# Side-chain changes in a nanobody against a Bacillota ACT domain protein

The starting design was a nanobody (VHH) modelled against an ACT domain-containing protein from Bacillota. All structures and binding effects here came from prediction, not measurement.

Target sequence: MVQQLSVFLQNKPGKLAALTRALAEGGIDIRALSIADTTDFGILRLLVSDTAKAKAILDAGNYAAGITGVTVVAVPDVPGGLARVLTLLADGGVDIEYMYSLIGRGEDRAYMVFRVSDEARLLALLEQDGLSTIADAQLGIR

Starting nanobody: QVQLQESGGGLVQAGGSLRLSCAASGNTRGTPVMGWYRQAPGKEREFVAAILSGGITLYADSVKGRFTISRDNAKNTVYLQMNSLKPEDTAVYYCASVLNKYWGQGTQVTVSS

Predicted structure:
């Protein structure tokens, strides 16, 4: 599994900008980002170049943050590539809790982040269909 | 699609404790963010605590240090441990699947002085 930072954000203007600036000042590069907003708070999900250092920066800023395991899948970057993967998971009974894409990508691959209910089944289905997962080191993540 | 059922409410003296439970059933794959809210008579419903499927938590300032939210993903159940209860904590407590905006029926908590 790849390490994701999960962060609660206050619903106030400029909070995301301040967070990303704090990470940049600490030399942290953001590889993937997703935001879900609610009435009372936002939920920020990050893949970063140095997870432990980023966690320390967020802790020092009094953010409610933690580390969550996720799976990164290399999806063929062609029409229907994502649909094929989603169909494989649906047919195999794997529920997707959430997903998002990486910032940037390989030449002919889109990298998609998945949080699923059954990671072992996800990995088995991907292997059966000849699809690859991507490790932290391959994404330049420590 | 998700059904939420709270339990554990009741009467308790100030300084006491209660543990609320919320059982989720139905299509539970859409519960990455679970939370507790409360509504006192004549007041707006207010946020109490939230928990992600990965276990990271957030608390309202009024309950931080006294309340603990937790979840058991295998049982599809969320808990709220409420310690050092105050009369101001008296309310109907609602469990929520926050992103999907599903709510339970609520459980009454009454804290006597």
């Amino acid at each position: 599994m790849v390490q994701q930072l999960s962060v609660f954000l206050q619903n106030k203007p400029g909070k995301l900008a301040a967070l990303t600036r704090a990470l940049a000042e600490g030399g942290i590069d953001i590889r993937a980002l997703s935001i879900a907003d609610t009435t009372d708070f936002g939920i920020l999900r990050l893949l970063v170049s140095d997870t432990a250092k980023a966690k320390a920066i967020l802790d020092a800023g009094n953010y409610a943050a933690g580390i969550t395991g996720v799976t990164v899948v290399a999806v063929p970057d062609v029409p229907g590539g994502l649909a094929r993967v989603l169909t494989l998971l649906a047919d195999g009974g794997v529920d997707i809790e959430y997903m998002y894409s990486l910032i940037g990508r390989g030449e002919d691959r889109a990298y998609m982040v998945f949080r699923v209910s059954d990671e072992a089944r996800l990995l088995a289905l991907l292997e059966q269909d000849g699809l690859s997962t991507i490790a932290d080191a391959q994404l330049g993540i420590r | 699609q998700v059904q939420l059922q709270e339990s554990g409410g009741g009467l308790v003296q100030a300084g006491g404790s209660l543990r609320l439970s919320c059982a989720a059933s139905g299509n539970t794959r859409g519960t990455p963010v679970m939370g507790w809210y409360r509504q006192a008579p004549g007041k707006e419903r207010e946020f109490v605590a939230a928990i992600l499927s990965g276990g990271i938590t957030l608390y309202a300032d009024s309950v931080k240090g006294r309340f603990t939210i937790s979840r058991d993903n295998a049982k599809n159940t969320v808990y709220l441990q409420m310690n050092s209860l105050k009369p101001e904590d008296t309310a109907v407590y609602y469990c929520a699947s926050v992103l999907n905006k599903y709510w339970g029926q609520g459980t009454q908590v009454t804290v006597s002085s």

Residues are numbered sequentially along each chain, not by an antibody scheme.

The nanobody sat on the target's strands and neighbouring loops. Its CDR2 residues A50, L52, I56 and L58 gathered around target F8, while V33, F47, A50 and L58 covered target F41. Binder V33 and L52 also touched target I43, and in CDR3, V98 and L99 rested on target T38 and A36, respectively. On the polar side, binder R29 lay against target D95, binder P32 and S53 met target E97, and framework Y37 hydrogen-bonded to target D40.

## 1. L52I

Next to the starting design, the L52I mutant was predicted to bind worse. Leucine at this CDR2 position had packed against target F8 and I43, but the isoleucine mutant could not be placed reliably. Isoleucine is just as greasy but branches closer to the backbone, so shape may have mattered. The change was dropped.

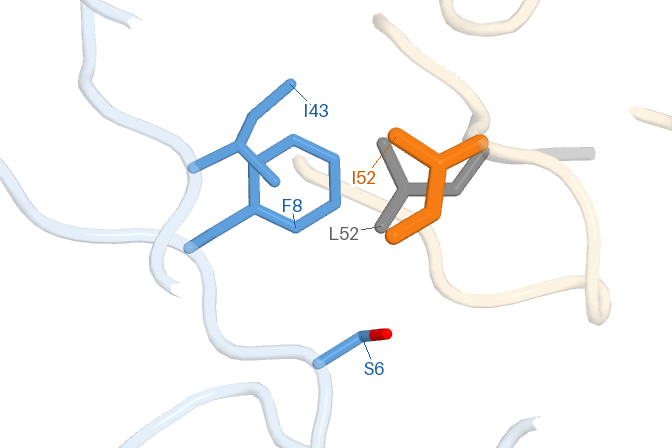
L52I near target S6, F8 and I43, with the old side chain gray, the new one orange and target residues blue. These views use one predicted model apiece and draw its polar contacts as dashes; only those that persist from model to model count as bonds in the text.

## 2. R29L/L52I

Once R29L/L52I was made, the modelled grip was looser than the starting design's. In CDR1, L29 lay against target D95 as arginine had, while I52 kept target F8 but lost I43. R29L evidently did not rescue L52I, though its own effect was not isolated. Neither change was kept.

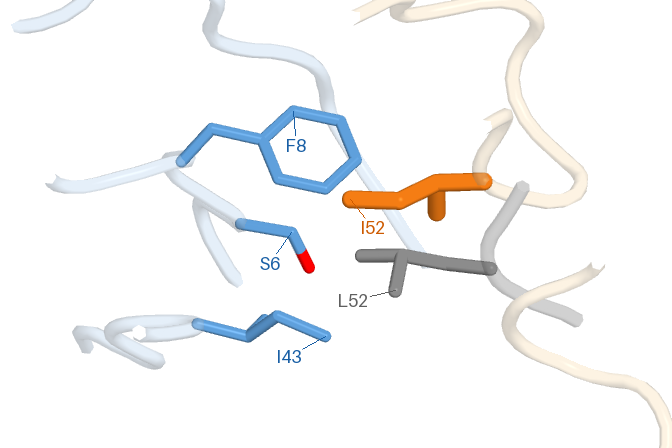
The L52I change of this pair, with target S6, F8 and I43.

## 3. L52S

L52S likely disfavored complex formation, and by a wide margin. There was no trustworthy pose to inspect, but a small polar serine would presumably leave target F8 and I43 poorly covered. The starting design remained the lead.

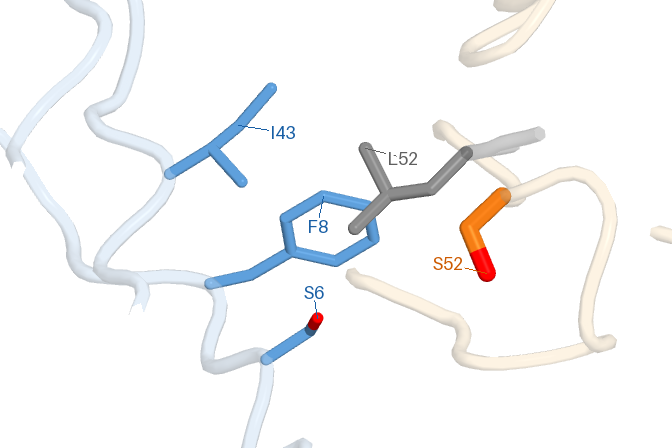
L52S beside target S6, F8 and I43.

## 4. L52N

Compared with the current lead, L52N gave weaker predicted binding. Asparagine still touched target F8 but not I43, and binder I56 slipped off target A65. An amide roughly resembles leucine in outline, yet is probably too polar for this patch. Leucine stayed.

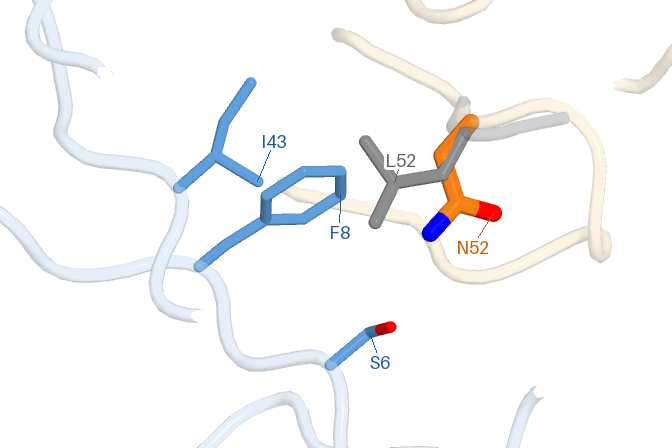
L52N with target S6, F8 and I43.

## 5. P32E

With P32E in place, the binder was expected to hold the target more tightly than the current lead. Proline in CDR1 had simply rested on target E97, whereas glutamate formed a salt bridge with target R45 and packed against Y98. Binder I56 also reached target A64, although binder S53 lost its hydrogen bond to E97. The new charge pair was the most plausible source of the gain, and this mutant became the lead.

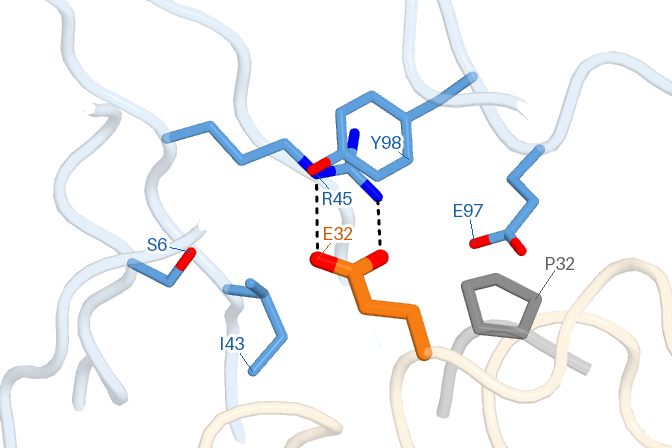
P32E among target S6, I43, R45, E97 and Y98.

## 6. R29Y

R29Y likely left complex formation about unchanged. In the current lead, binder R29 lay along target I96 and E97; tyrosine covered both and added D95. Either long side chain could apparently lie on this surface, so the positive charge seemed dispensable in this pose. Arginine was retained.

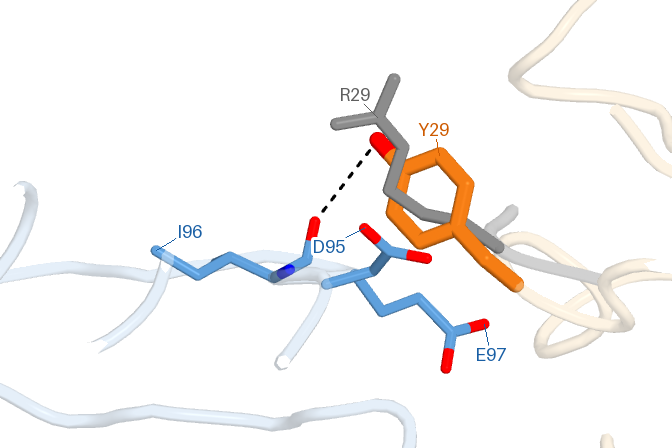
R29Y alongside target D95, I96 and E97.

## 7. L58H

Set against the current lead, L58H bound about equally well in the model. Histidine packed on target F8 and F41 just as leucine had, which suits a flat ring beside aromatic neighbours. Binder R29 picked up a hydrogen bond to the backbone of target I96, with no net benefit. The lead did not change.

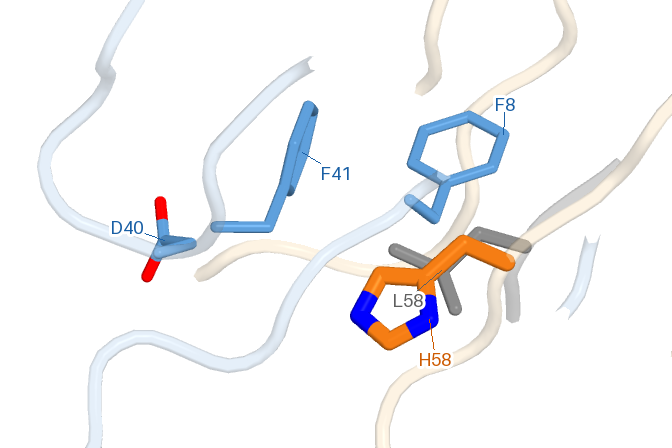
L58H near target F8, D40 and F41.

## 8. A50Y

After A50Y, the predicted hold on the target was looser than the current lead's. Tyrosine kept alanine's contacts with target F8 and F41 and added a hydrogen bond to D40, and binder S53 regained its bond to target E97. However, binder I56 lost target A64 and A65. The bulky ring may have shifted CDR2, costing more than the hydrogen bonds repaid. Alanine stayed.

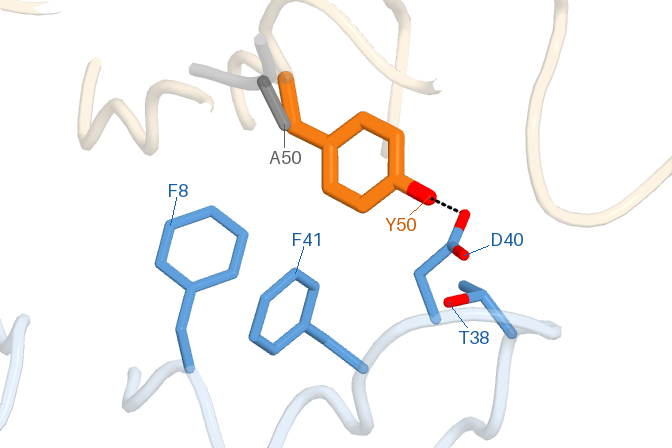
A50Y with target F8, T38, D40 and F41.

## 9. S53E/G54S

S53E/G54S likely favored complex formation. Binder S53 had only grazed target R115, but glutamate made a salt bridge with it, despite sitting near the like charge of target E97. Binder G54 had had no stable partner, while serine settled against target G66. Framework Y37 lost its hydrogen bond to target D40. The salt bridge is an appealing explanation, but neither change was tested alone. Both went into the new lead.

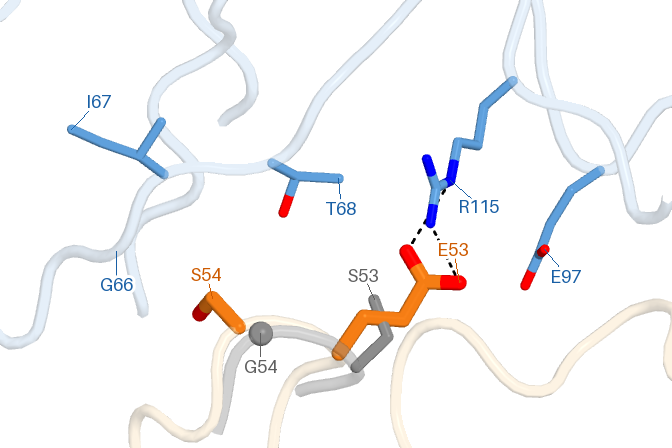
S53E/G54S beside target G66, I67, T68, E97 and R115.

## 10. S54Y/L99Y

Relative to the current lead, S54Y/L99Y was computed to bind far worse. Binder Y54 lay on target T68 instead of G66, while Y99 kept target A36 and hydrogen-bonded to R45. Binder R29 gained a salt bridge with target D95, but L52 lost a contact with target S6. The rings may have been too large, or Y99 may have competed with binder E32 for R45. The blame could not be divided, and both were discarded.

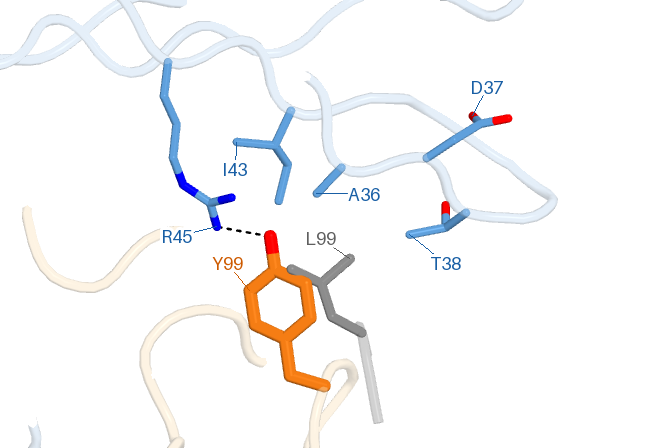
The L99Y change of this pair, with target A36, D37, T38, I43 and R45.

## 11. L52W/V98M

Once L52W/V98M was introduced, the expected grip was much looser than the current lead's. Tryptophan kept leucine's contacts with target S6, F8 and I43 and spread to V7 and R45, while M98 touched target F41 instead of T38. Binder V33 gained target F8 and Y37 returned to D40, but S54 left target G66 and L99 left A36.

A broader footprint was therefore no guarantee of a better fit. An oversized tryptophan would agree with the apparent preference for leucine's shape at 52, though V98M may have contributed. Neither was kept.

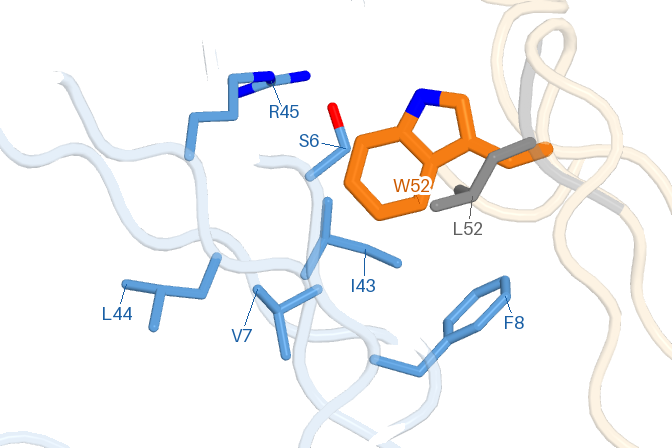
The L52W change of this pair, among target S6, V7, F8, I43, L44 and R45.

## 12. E32P

E32P, a return to the original residue, likely disfavored complex formation strongly. Glutamate had paired with target R45, packed on E97 and Y98, and hydrogen-bonded to E97 through its backbone. Proline, which has neither a charge nor a backbone NH, merely brushed R45 and Y98. This supported the earlier reading of position 32, and glutamate stayed.

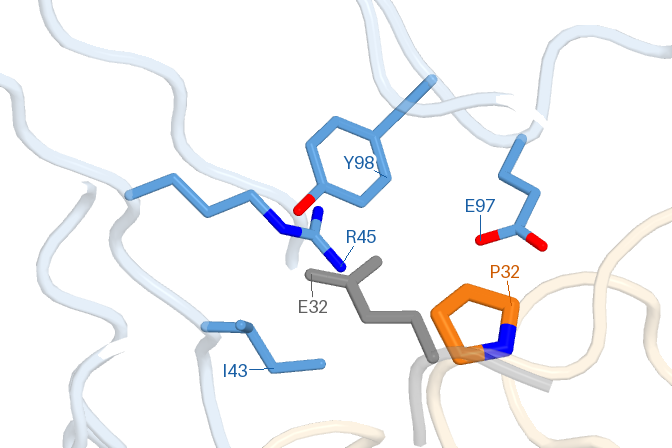
E32P near target I43, R45, E97 and Y98.

## 13. V98Q

Next to the current lead, V98Q showed better predicted binding. Valine in CDR3 had touched target T38, whereas glutamine lay against E97, a reasonable neighbour for a neutral polar side chain. CDR1 also engaged target S117: binder N27 packed on it, and T28 hydrogen-bonded to its backbone. Binder L52 lost target I43. The gain may thus have come partly from a shift in pose. This mutant became the lead.

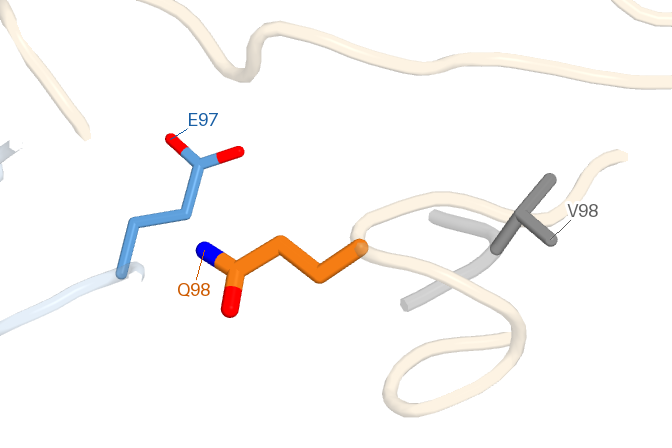
V98Q with target E97, the old binder laid onto the new pose.

## 14. G30D/L99M

With G30D/L99M made, the modelled grip was weaker than the current lead's. The backbone of binder G30 had hydrogen-bonded to target R115, but aspartate only skimmed E97, V116 and S117. Methionine kept leucine's contacts with target A36, T38, F41 and I43 and added D37. Binder T28 lost its bonds to target S117, and R29 left M1. The losses clustered in CDR1, hinting that this loop needed glycine's compactness, but the changes were not separated. Both were dropped.

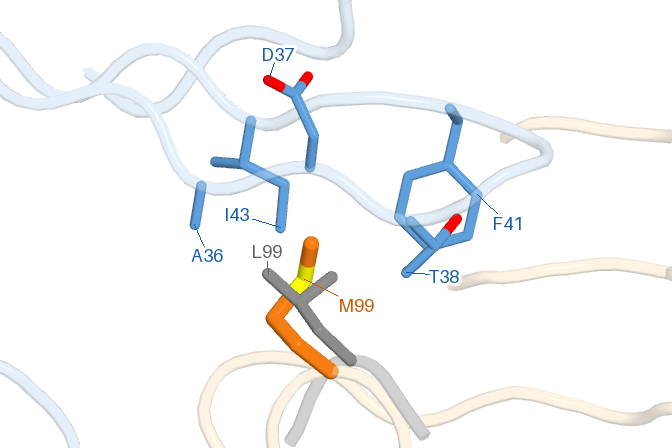
The L99M change of this pair, with target A36, D37, T38, F41 and I43.

## 15. I56R

I56R likely disfavored complex formation by a large margin. Isoleucine had packed on target F8, A64 and A65. Arginine kept the alanines, hydrogen-bonded to the A65 backbone and made a salt bridge with target D59, but it left F8 and approached the like-charged target K55. In CDR1, new hydrogen bonds formed to target E97, R115 and V116, while T28 lost S117 and R29 lost M1. The polar gains apparently could not replace the lost packing and CDR1 pairing, so isoleucine stayed.

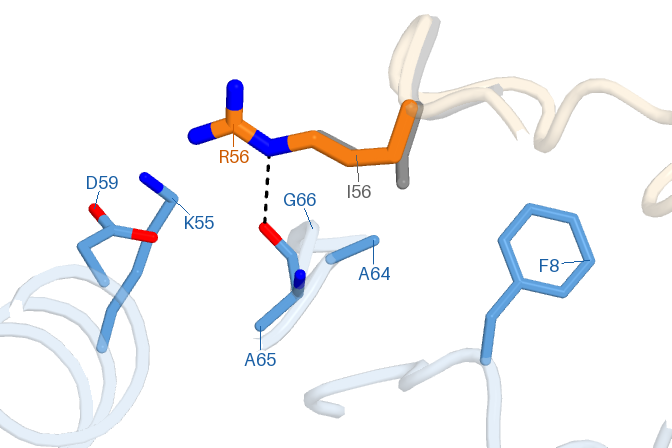
I56R among target F8, K55, D59, A64, A65 and G66.

## What the target wants from a binder

The best design was mutant 13, carrying P32E/S53E/G54S/V98Q. It had a confidently modelled interface and was predicted to bind far better than the start.

Final nanobody: QVQLQESGGGLVQAGGSLRLSCAASGNTRGTEVMGWYRQAPGKEREFVAAILESGITLYADSVKGRFTISRDNAKNTVYLQMNSLKPEDTAVYYCASQLNKYWGQGTQVTVSS

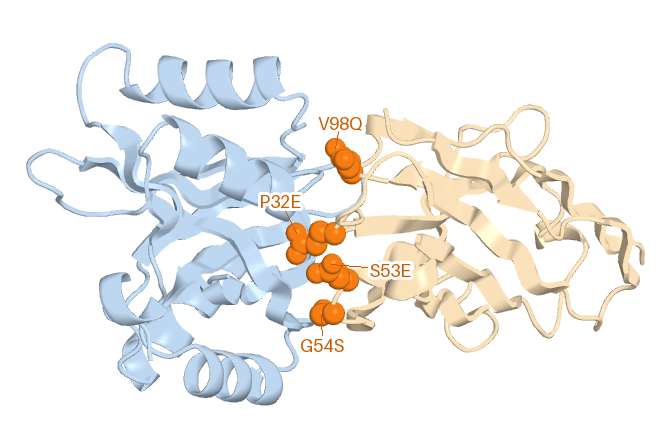
The whole final complex, with the target pale blue, the binder pale orange and side chains that differ from the start as orange spheres.

The predictions favored close-fitting, mostly nonpolar cover over target F8, F41 and I43, supplied by binder V33, F47, A50, L52, I56, L58 and L99. Leucine was preferred at 52, alanine at 50 and isoleucine at 56, while 58 also tolerated histidine.

Beside that patch, they favored acids facing the target's arginines. Binder E32 against R45 had the strongest support, having been tested in both directions. Binder E53 against R115 helped as part of a pair with the small S54. Polar Q98 suited target E97, and CDR1 ended up bonded to target R115 and S117 through G30, T28 and R29.

The predictions argued against extra bulk in CDR2, polar replacements at 52 or 56, and proline at 32. Added hydrogen bonds or salt bridges did not pay in mutants that also gave up existing packing.